The target is large ribosomal subunit protein uL29 from an Acidobacteriota bacterium.

Target sequence: MNKMKAEKVREMKAEDILDDINTLEKELMHLRMENRIGTAENPLEIRHKRRTIARMKTILGELERKQGE

Starting antibody Fv, with heavy and light chains each numbered sequentially: VH: QVQLQESGPGLVKPSETLSLTCTVSGGSLNSERDAWGWIRQPPGKGLEWIGSIDSSGSTNYNPSLKSRVTISVDTSKNQFSLKMNSMTAADTAVYYCARIALIRDYSVGVWRLSSPRYWGQGTLVTVSS VL: QSALTQPPSVSGAPGQRVAISCTGSSANIDPGSDFHWYQQLPRTAPKLLIYGDKNRFSGVPDRFSGSQSGTSASLVITGLQPEDEADYFCQSTDLSLNALVFGTGTKVTVL

All structures and binding outcomes here come from computation, and none has been measured.

The first mutant carries heavy R117S, in CDR-H3, and is predicted to bind worse than its parent, the starting design. The replacement exchanges a long, positively charged side chain for a short, neutral one. Neither antibody can be placed reliably on the target, so contacts cannot explain the difference. Heavy R117 stays.

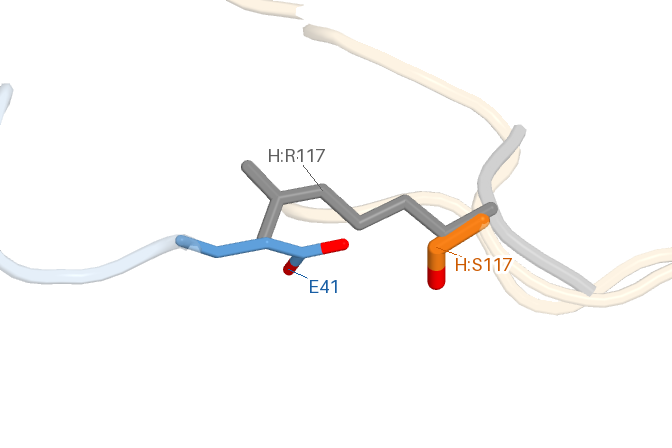
Heavy R117S with target E41, the old binder laid onto the new pose; in the close-ups, the old side chain is gray, the new one orange and the target's residues blue. Each close-up shows one of several predicted models, with close polar atoms joined by dashes; only those that persist from model to model count as bonds in the text.

Heavy Y106F + light G32L gives a far better predicted binder, and a defined pose emerges. Heavy F106, in CDR-H3, lies against target D20, T23 and L24, while its backbone forms a hydrogen bond to target E27. Light L32, in CDR-L1, rests on target K26 and H30. Both replacements add hydrophobic character, which plausibly suits this helix: even charged residues such as lysine offer carbon chains for a nonpolar neighbor to cover. This comparison cannot divide the credit between the replacements, and both are carried into the new parent.

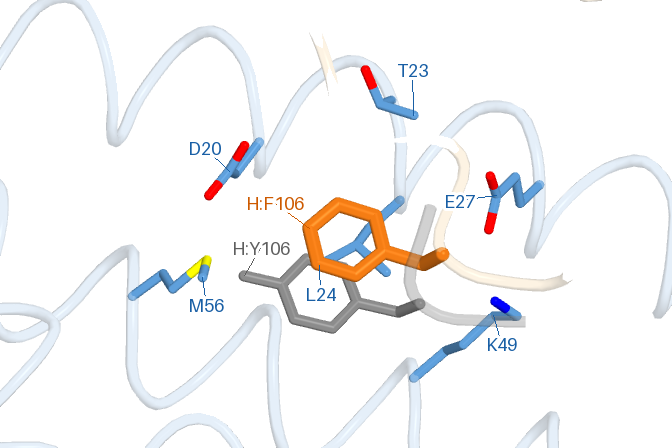
Heavy Y106F, shown with target D20, T23, L24, E27, K49 and M56.

Light D34F, also in CDR-L1, is predicted to be helpful. The aspartate forms a salt bridge with target K26, whereas the phenylalanine spreads across target N22, T23 and K26. The gain comes even though light N55 loses its contact with target L18 and light Q68 its hydrogen bond to target K26. An exposed salt bridge competes with water and is often worth little, so covering a broader patch of helix may be the better use of this position. This mutant becomes the parent.

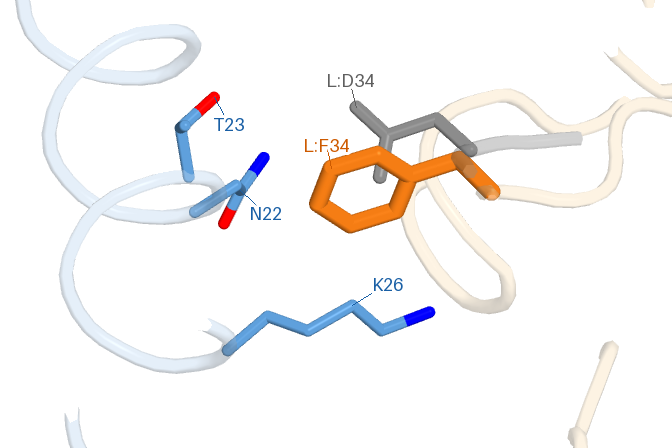
Light D34F, shown with target N22, T23 and K26.

Heavy F106Y, which restores the original tyrosine, is inferior by the score. In the parent, the phenylalanine contacts target M1, D20, T23, L24 and E27. The tyrosine keeps the backbone hydrogen bond to target E27, adds a hydrogen bond to D20 and reaches M4, but it no longer fits closely against M1, T23 or E27. Accommodating the hydroxyl appears to cost more in packing than the new bond repays. Phenylalanine is retained, now with direct evidence of its own contribution.

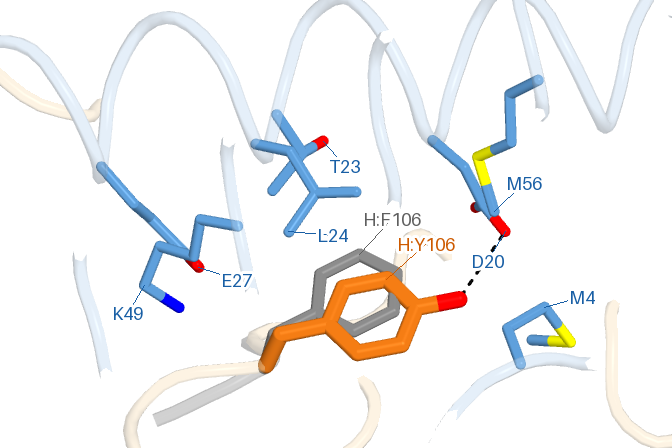
Heavy F106Y, shown with target M4, D20, T23, L24, E27, K49 and M56.

The mutant heavy R33S + light S33L + light F34L is predicted to bind far worse and has no dependable pose. In the parent, heavy R33 in CDR-H1 forms salt bridges with target D16 and D20, the backbone of light S33 bonds to target K26, and light F34 covers target N22, T23 and K26. Serine cannot supply the arginine's charge, and leucine lacks the phenylalanine's flat face. With several contact sites disturbed at once, the loss cannot be assigned to any one replacement, and none is kept.

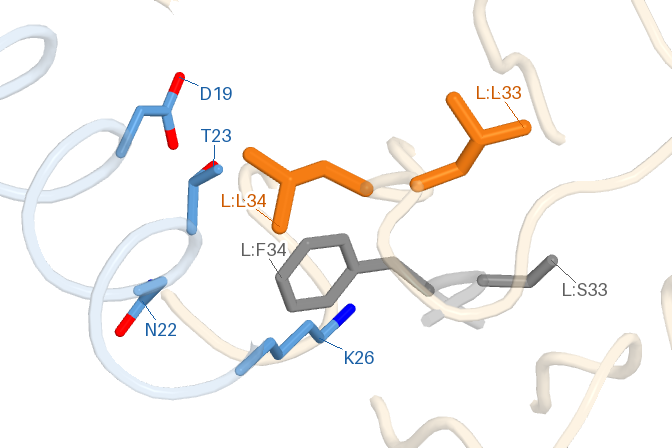
Light F34L and light S33L, shown with target D19, N22, T23 and K26.

Heavy D105R + light F34Y is a poorer predicted binder than the parent. Heavy D105, in CDR-H3, sits close to the like charge of target E27, so reversing its charge might seem attractive. The arginine, however, only grazes E27 and forms no salt bridge. Light Y34 still lies on target T23 and K26, and it hydrogen-bonds to the backbone of N22 and T23 while giving up the ring's packing against N22. Heavy S107 also gains a backbone hydrogen bond to target E27. These added bonds bring no net benefit, and the contacts do not reveal which replacement is responsible. The parent stands.

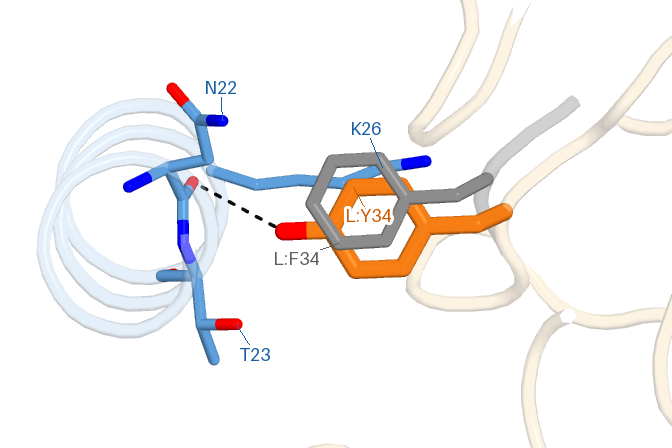
Light F34Y, shown with target N22, T23 and K26.

Heavy R117H is predicted to be harmful. With a pose now available, the arginine can be seen forming salt bridges with target E15 and D19, while the histidine makes no lasting contact with the target. Histidine is shorter and mostly uncharged at neutral pH. A need for both reach and positive charge would explain this result and would also fit the earlier loss with serine, so the arginine remains.

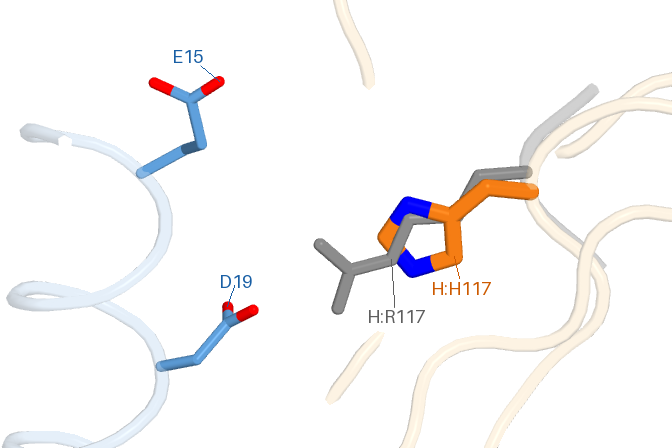
Heavy R117H, shown with target E15 and D19.

By the score, heavy D105F + heavy F106I is inferior to the parent. The new ring at heavy 105 removes the like-charge pairing and settles against target T23 and E27. Nearby, heavy I103 closes on target T23, and heavy R104 gains packing and a salt bridge with target D20. Heavy I106 keeps the backbone bond to target E27, but its side chain covers only M4 and L24. The gains along the loop apparently fall short of replacing the broad contact made by heavy F106, and the pair is set aside.

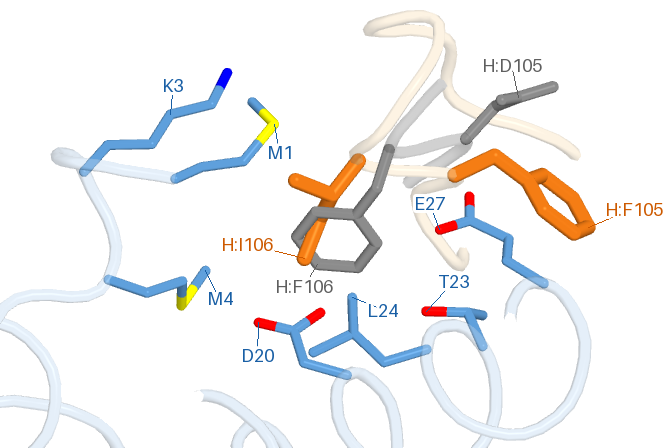
Heavy F106I and heavy D105F, shown with target M1, K3, M4, D20, T23, L24 and E27.

Heavy D105N alone is predicted to be harmless, scoring about the same as the parent. Asparagine has nearly the shape of aspartate without the charge, and it makes only glancing contact with target E27. Heavy R104 again gains a salt bridge with target D20. Since neither change brings a clear benefit, the repulsion between heavy D105 and target E27 is probably a minor burden. The parent is unchanged.

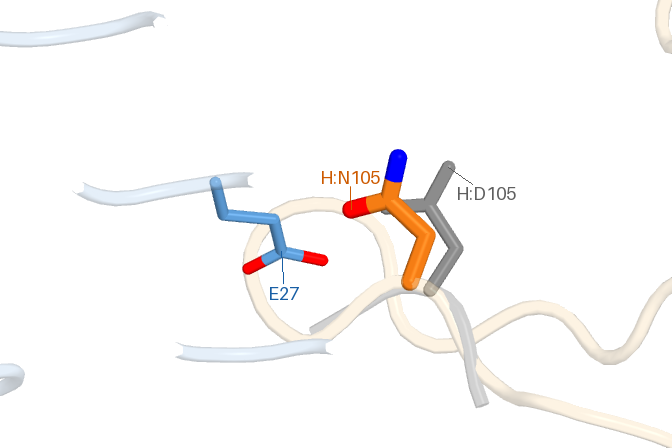
Heavy D105N, shown with target E27.

With heavy F106L, the antibody is predicted to bind far worse. The leucine retains only the contact with target L24, losing the packing against M1, D20, T23 and E27 as well as the backbone hydrogen bond to E27. Hydrophobicity alone is evidently insufficient. The broad ring probably both fills the site and holds the loop where its backbone can bond, and the parent keeps it.

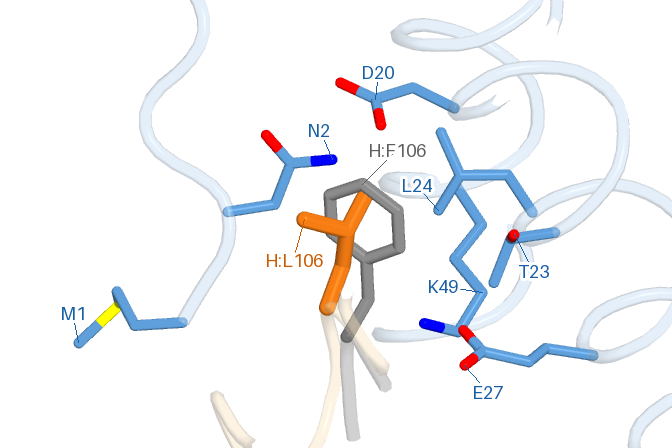
Heavy F106L, shown with target M1, N2, D20, T23, L24, E27 and K49.

Heavy R33L + heavy D105M yields a poorer predicted binder. Leucine still leans on target D16 but cannot form the arginine's salt bridges with D16 and D20, and methionine only brushes target T23 and E27. Elsewhere, heavy R104 pairs with target D20, heavy S107 makes a backbone bond to target E27, and light N55 regains target L18. The missing charge at heavy 33 is a likely cause of the loss, although a cost from the methionine cannot be excluded. Neither replacement is adopted.

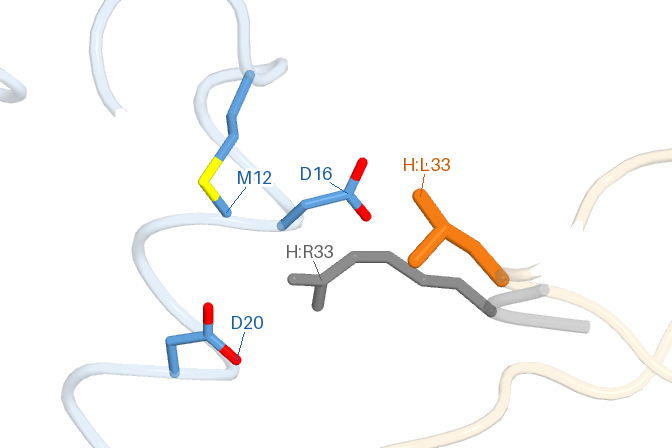
Heavy R33L, shown with target M12, D16 and D20.

On its own, heavy F106I is predicted to be very harmful. The isoleucine contacts target D20 and L24 but loses M1, T23 and E27, including the backbone hydrogen bond. Like leucine, it seems unable to stand in for an aromatic ring, and it is discarded. The same replacement costs less when accompanied by heavy D105F, which suggests that a ring next door offers partial compensation.

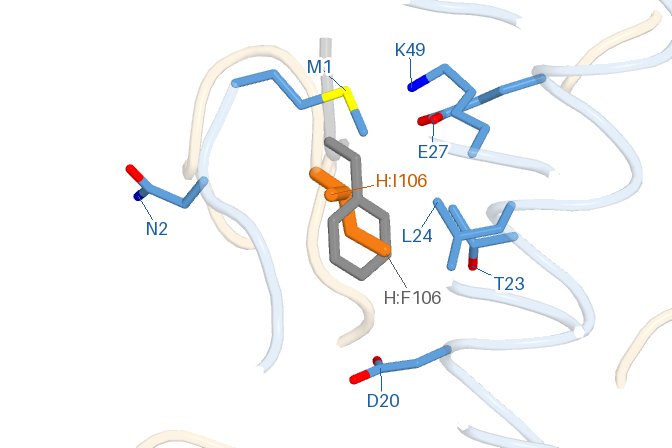
Heavy F106I, shown with target M1, N2, D20, T23, L24, E27 and K49.

The single replacement heavy R33N is predicted to bind worse than the parent. Asparagine stays against target D16, but the salt bridges to D16 and D20 disappear, and a new one between heavy R104 and target D20 does not make up the difference. A polar neutral residue thus loses the same bridges as the nonpolar leucine. This acidic patch appears to favor a long, positive side chain at heavy 33, where arginine is retained.

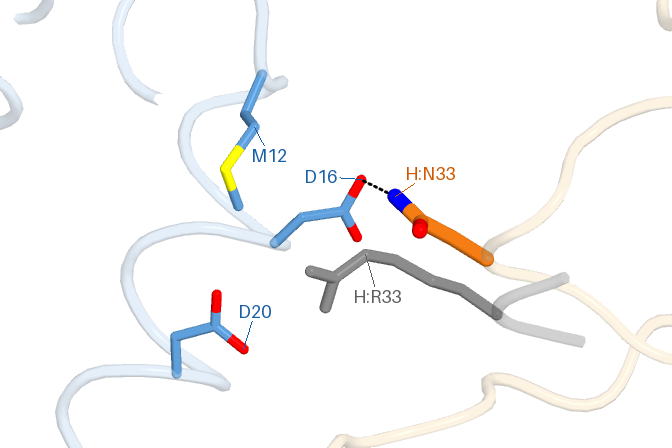
Heavy R33N, shown with target M12, D16 and D20.

Heavy D105F + heavy F106L is inferior by the score, though less severely than heavy F106L alone. Heavy F105 lies on target T23 and E27, while heavy L106 contacts target M4 and L24 and keeps its backbone bond to E27. Heavy I103 again meets target T23, and heavy R104 rests against target D20 and forms a salt bridge with it. The pattern repeats that of the isoleucine pair: a ring at heavy 105 seems to steady the loop and recover part of the lost surface. The recovery is incomplete, so the parent stays.

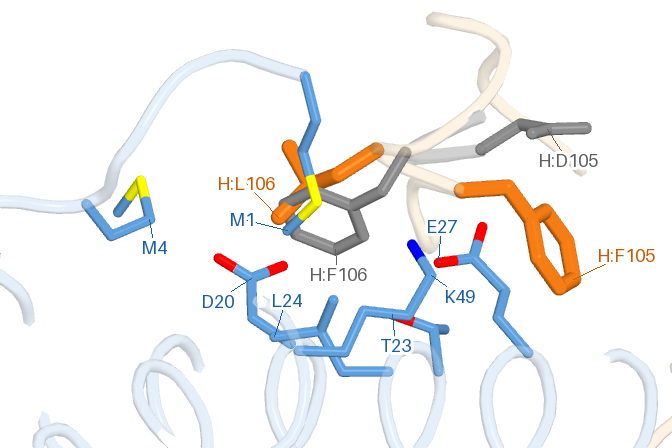
Heavy F106L and heavy D105F, shown with target M1, M4, D20, T23, L24, E27 and K49.

Heavy R33I + heavy I103D + heavy R104N makes a far poorer predicted binder, whose position on the target is uncertain. In the parent, heavy I103 only skims target T23, and heavy R104 is in slight contact with target M4, T23 and E27, but heavy R33 bridges to target D16 and D20. The mutant removes two positive charges and adds a negative one opposite an acidic surface. That shift is a plausible explanation, though the individual effects cannot be separated. All three replacements are dropped.

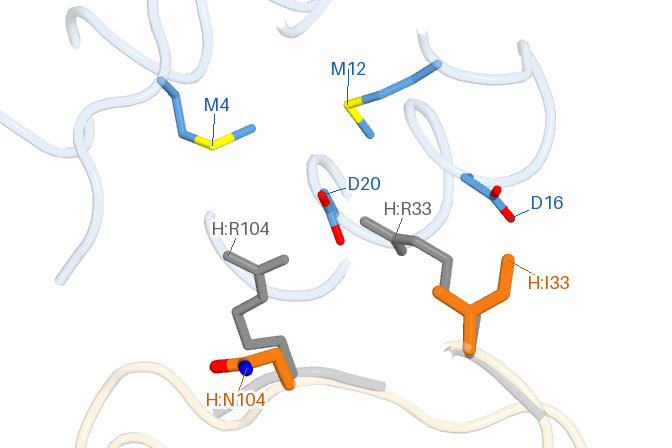
Heavy R33I and heavy R104N with target M4, M12, D16 and D20, the mutant laid onto the parent's pose.

Heavy R104I + heavy D105N + light N55T is superior by the score and replaces the parent. In CDR-L2, light N55 makes only faint contact with target L18 and N22, whereas the threonine forms a hydrogen bond to N22. The heavy-chain replacements stay peripheral: I104 grazes target T23 and E27, much as the arginine does, and N105 grazes E27 without the like charge. Because heavy D105N alone makes little difference, the gain probably involves one or both of the other replacements. The new hydrogen bond is a reasonable candidate, but no mutant isolates it.

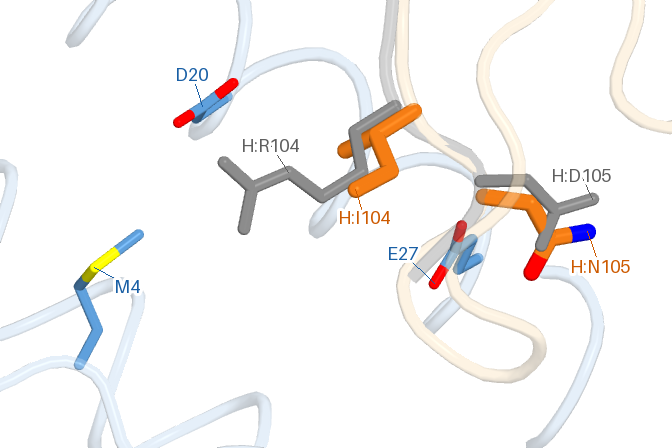
Heavy R104I and heavy D105N, shown with target M4, D20 and E27.

This mutant is the best design overall. It differs from the start by heavy R104I + heavy D105N + heavy Y106F + light G32L + light D34F + light N55T and is predicted to bind far better, with a moderately confident modelled interface.

Final design: VH: QVQLQESGPGLVKPSETLSLTCTVSGGSLNSERDAWGWIRQPPGKGLEWIGSIDSSGSTNYNPSLKSRVTISVDTSKNQFSLKMNSMTAADTAVYYCARIALIINFSVGVWRLSSPRYWGQGTLVTVSS VL: QSALTQPPSVSGAPGQRVAISCTGSSANIDPLSFFHWYQQLPRTAPKLLIYGDKTRFSGVPDRFSGSQSGTSASLVITGLQPEDEADYFCQSTDLSLNALVFGTGTKVTVL

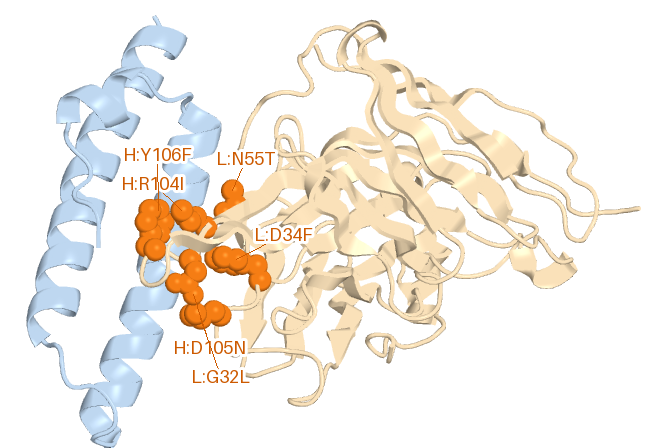
The whole final complex, with the target pale blue, the binder pale orange and the side chains that differ from the start shown as orange spheres.

Against this target, the predictions favor a binder that covers the helical stretch from E15 to H30 with nonpolar side chains and meets its acidic end with arginines. Heavy 106 does best as phenylalanine, lying across target D20, T23, L24 and E27 with a backbone bond to E27. Light 34 favors phenylalanine over aspartate against target N22, T23 and K26, and light L32 extends the coverage over K26, E27 and H30. Heavy R33 supplies positive charge to target D16 and D20, and heavy R117 does so to D19.

Supporting contacts in the final model, none tested in isolation, include hydrogen bonds from heavy S107 to target E45 and K49, from light T55 to target N22, and from the light S33 backbone to target K26. Light D53 forms a salt bridge with target K26, and light P31 rests on target H30. Heavy 104 and 105 lie at the margin and accept isoleucine and asparagine in this design. The predictions argue against shorter, neutral residues at heavy 33 or 117, against leucine, isoleucine or tyrosine at heavy 106, and against giving up close aromatic packing merely to add a polar contact.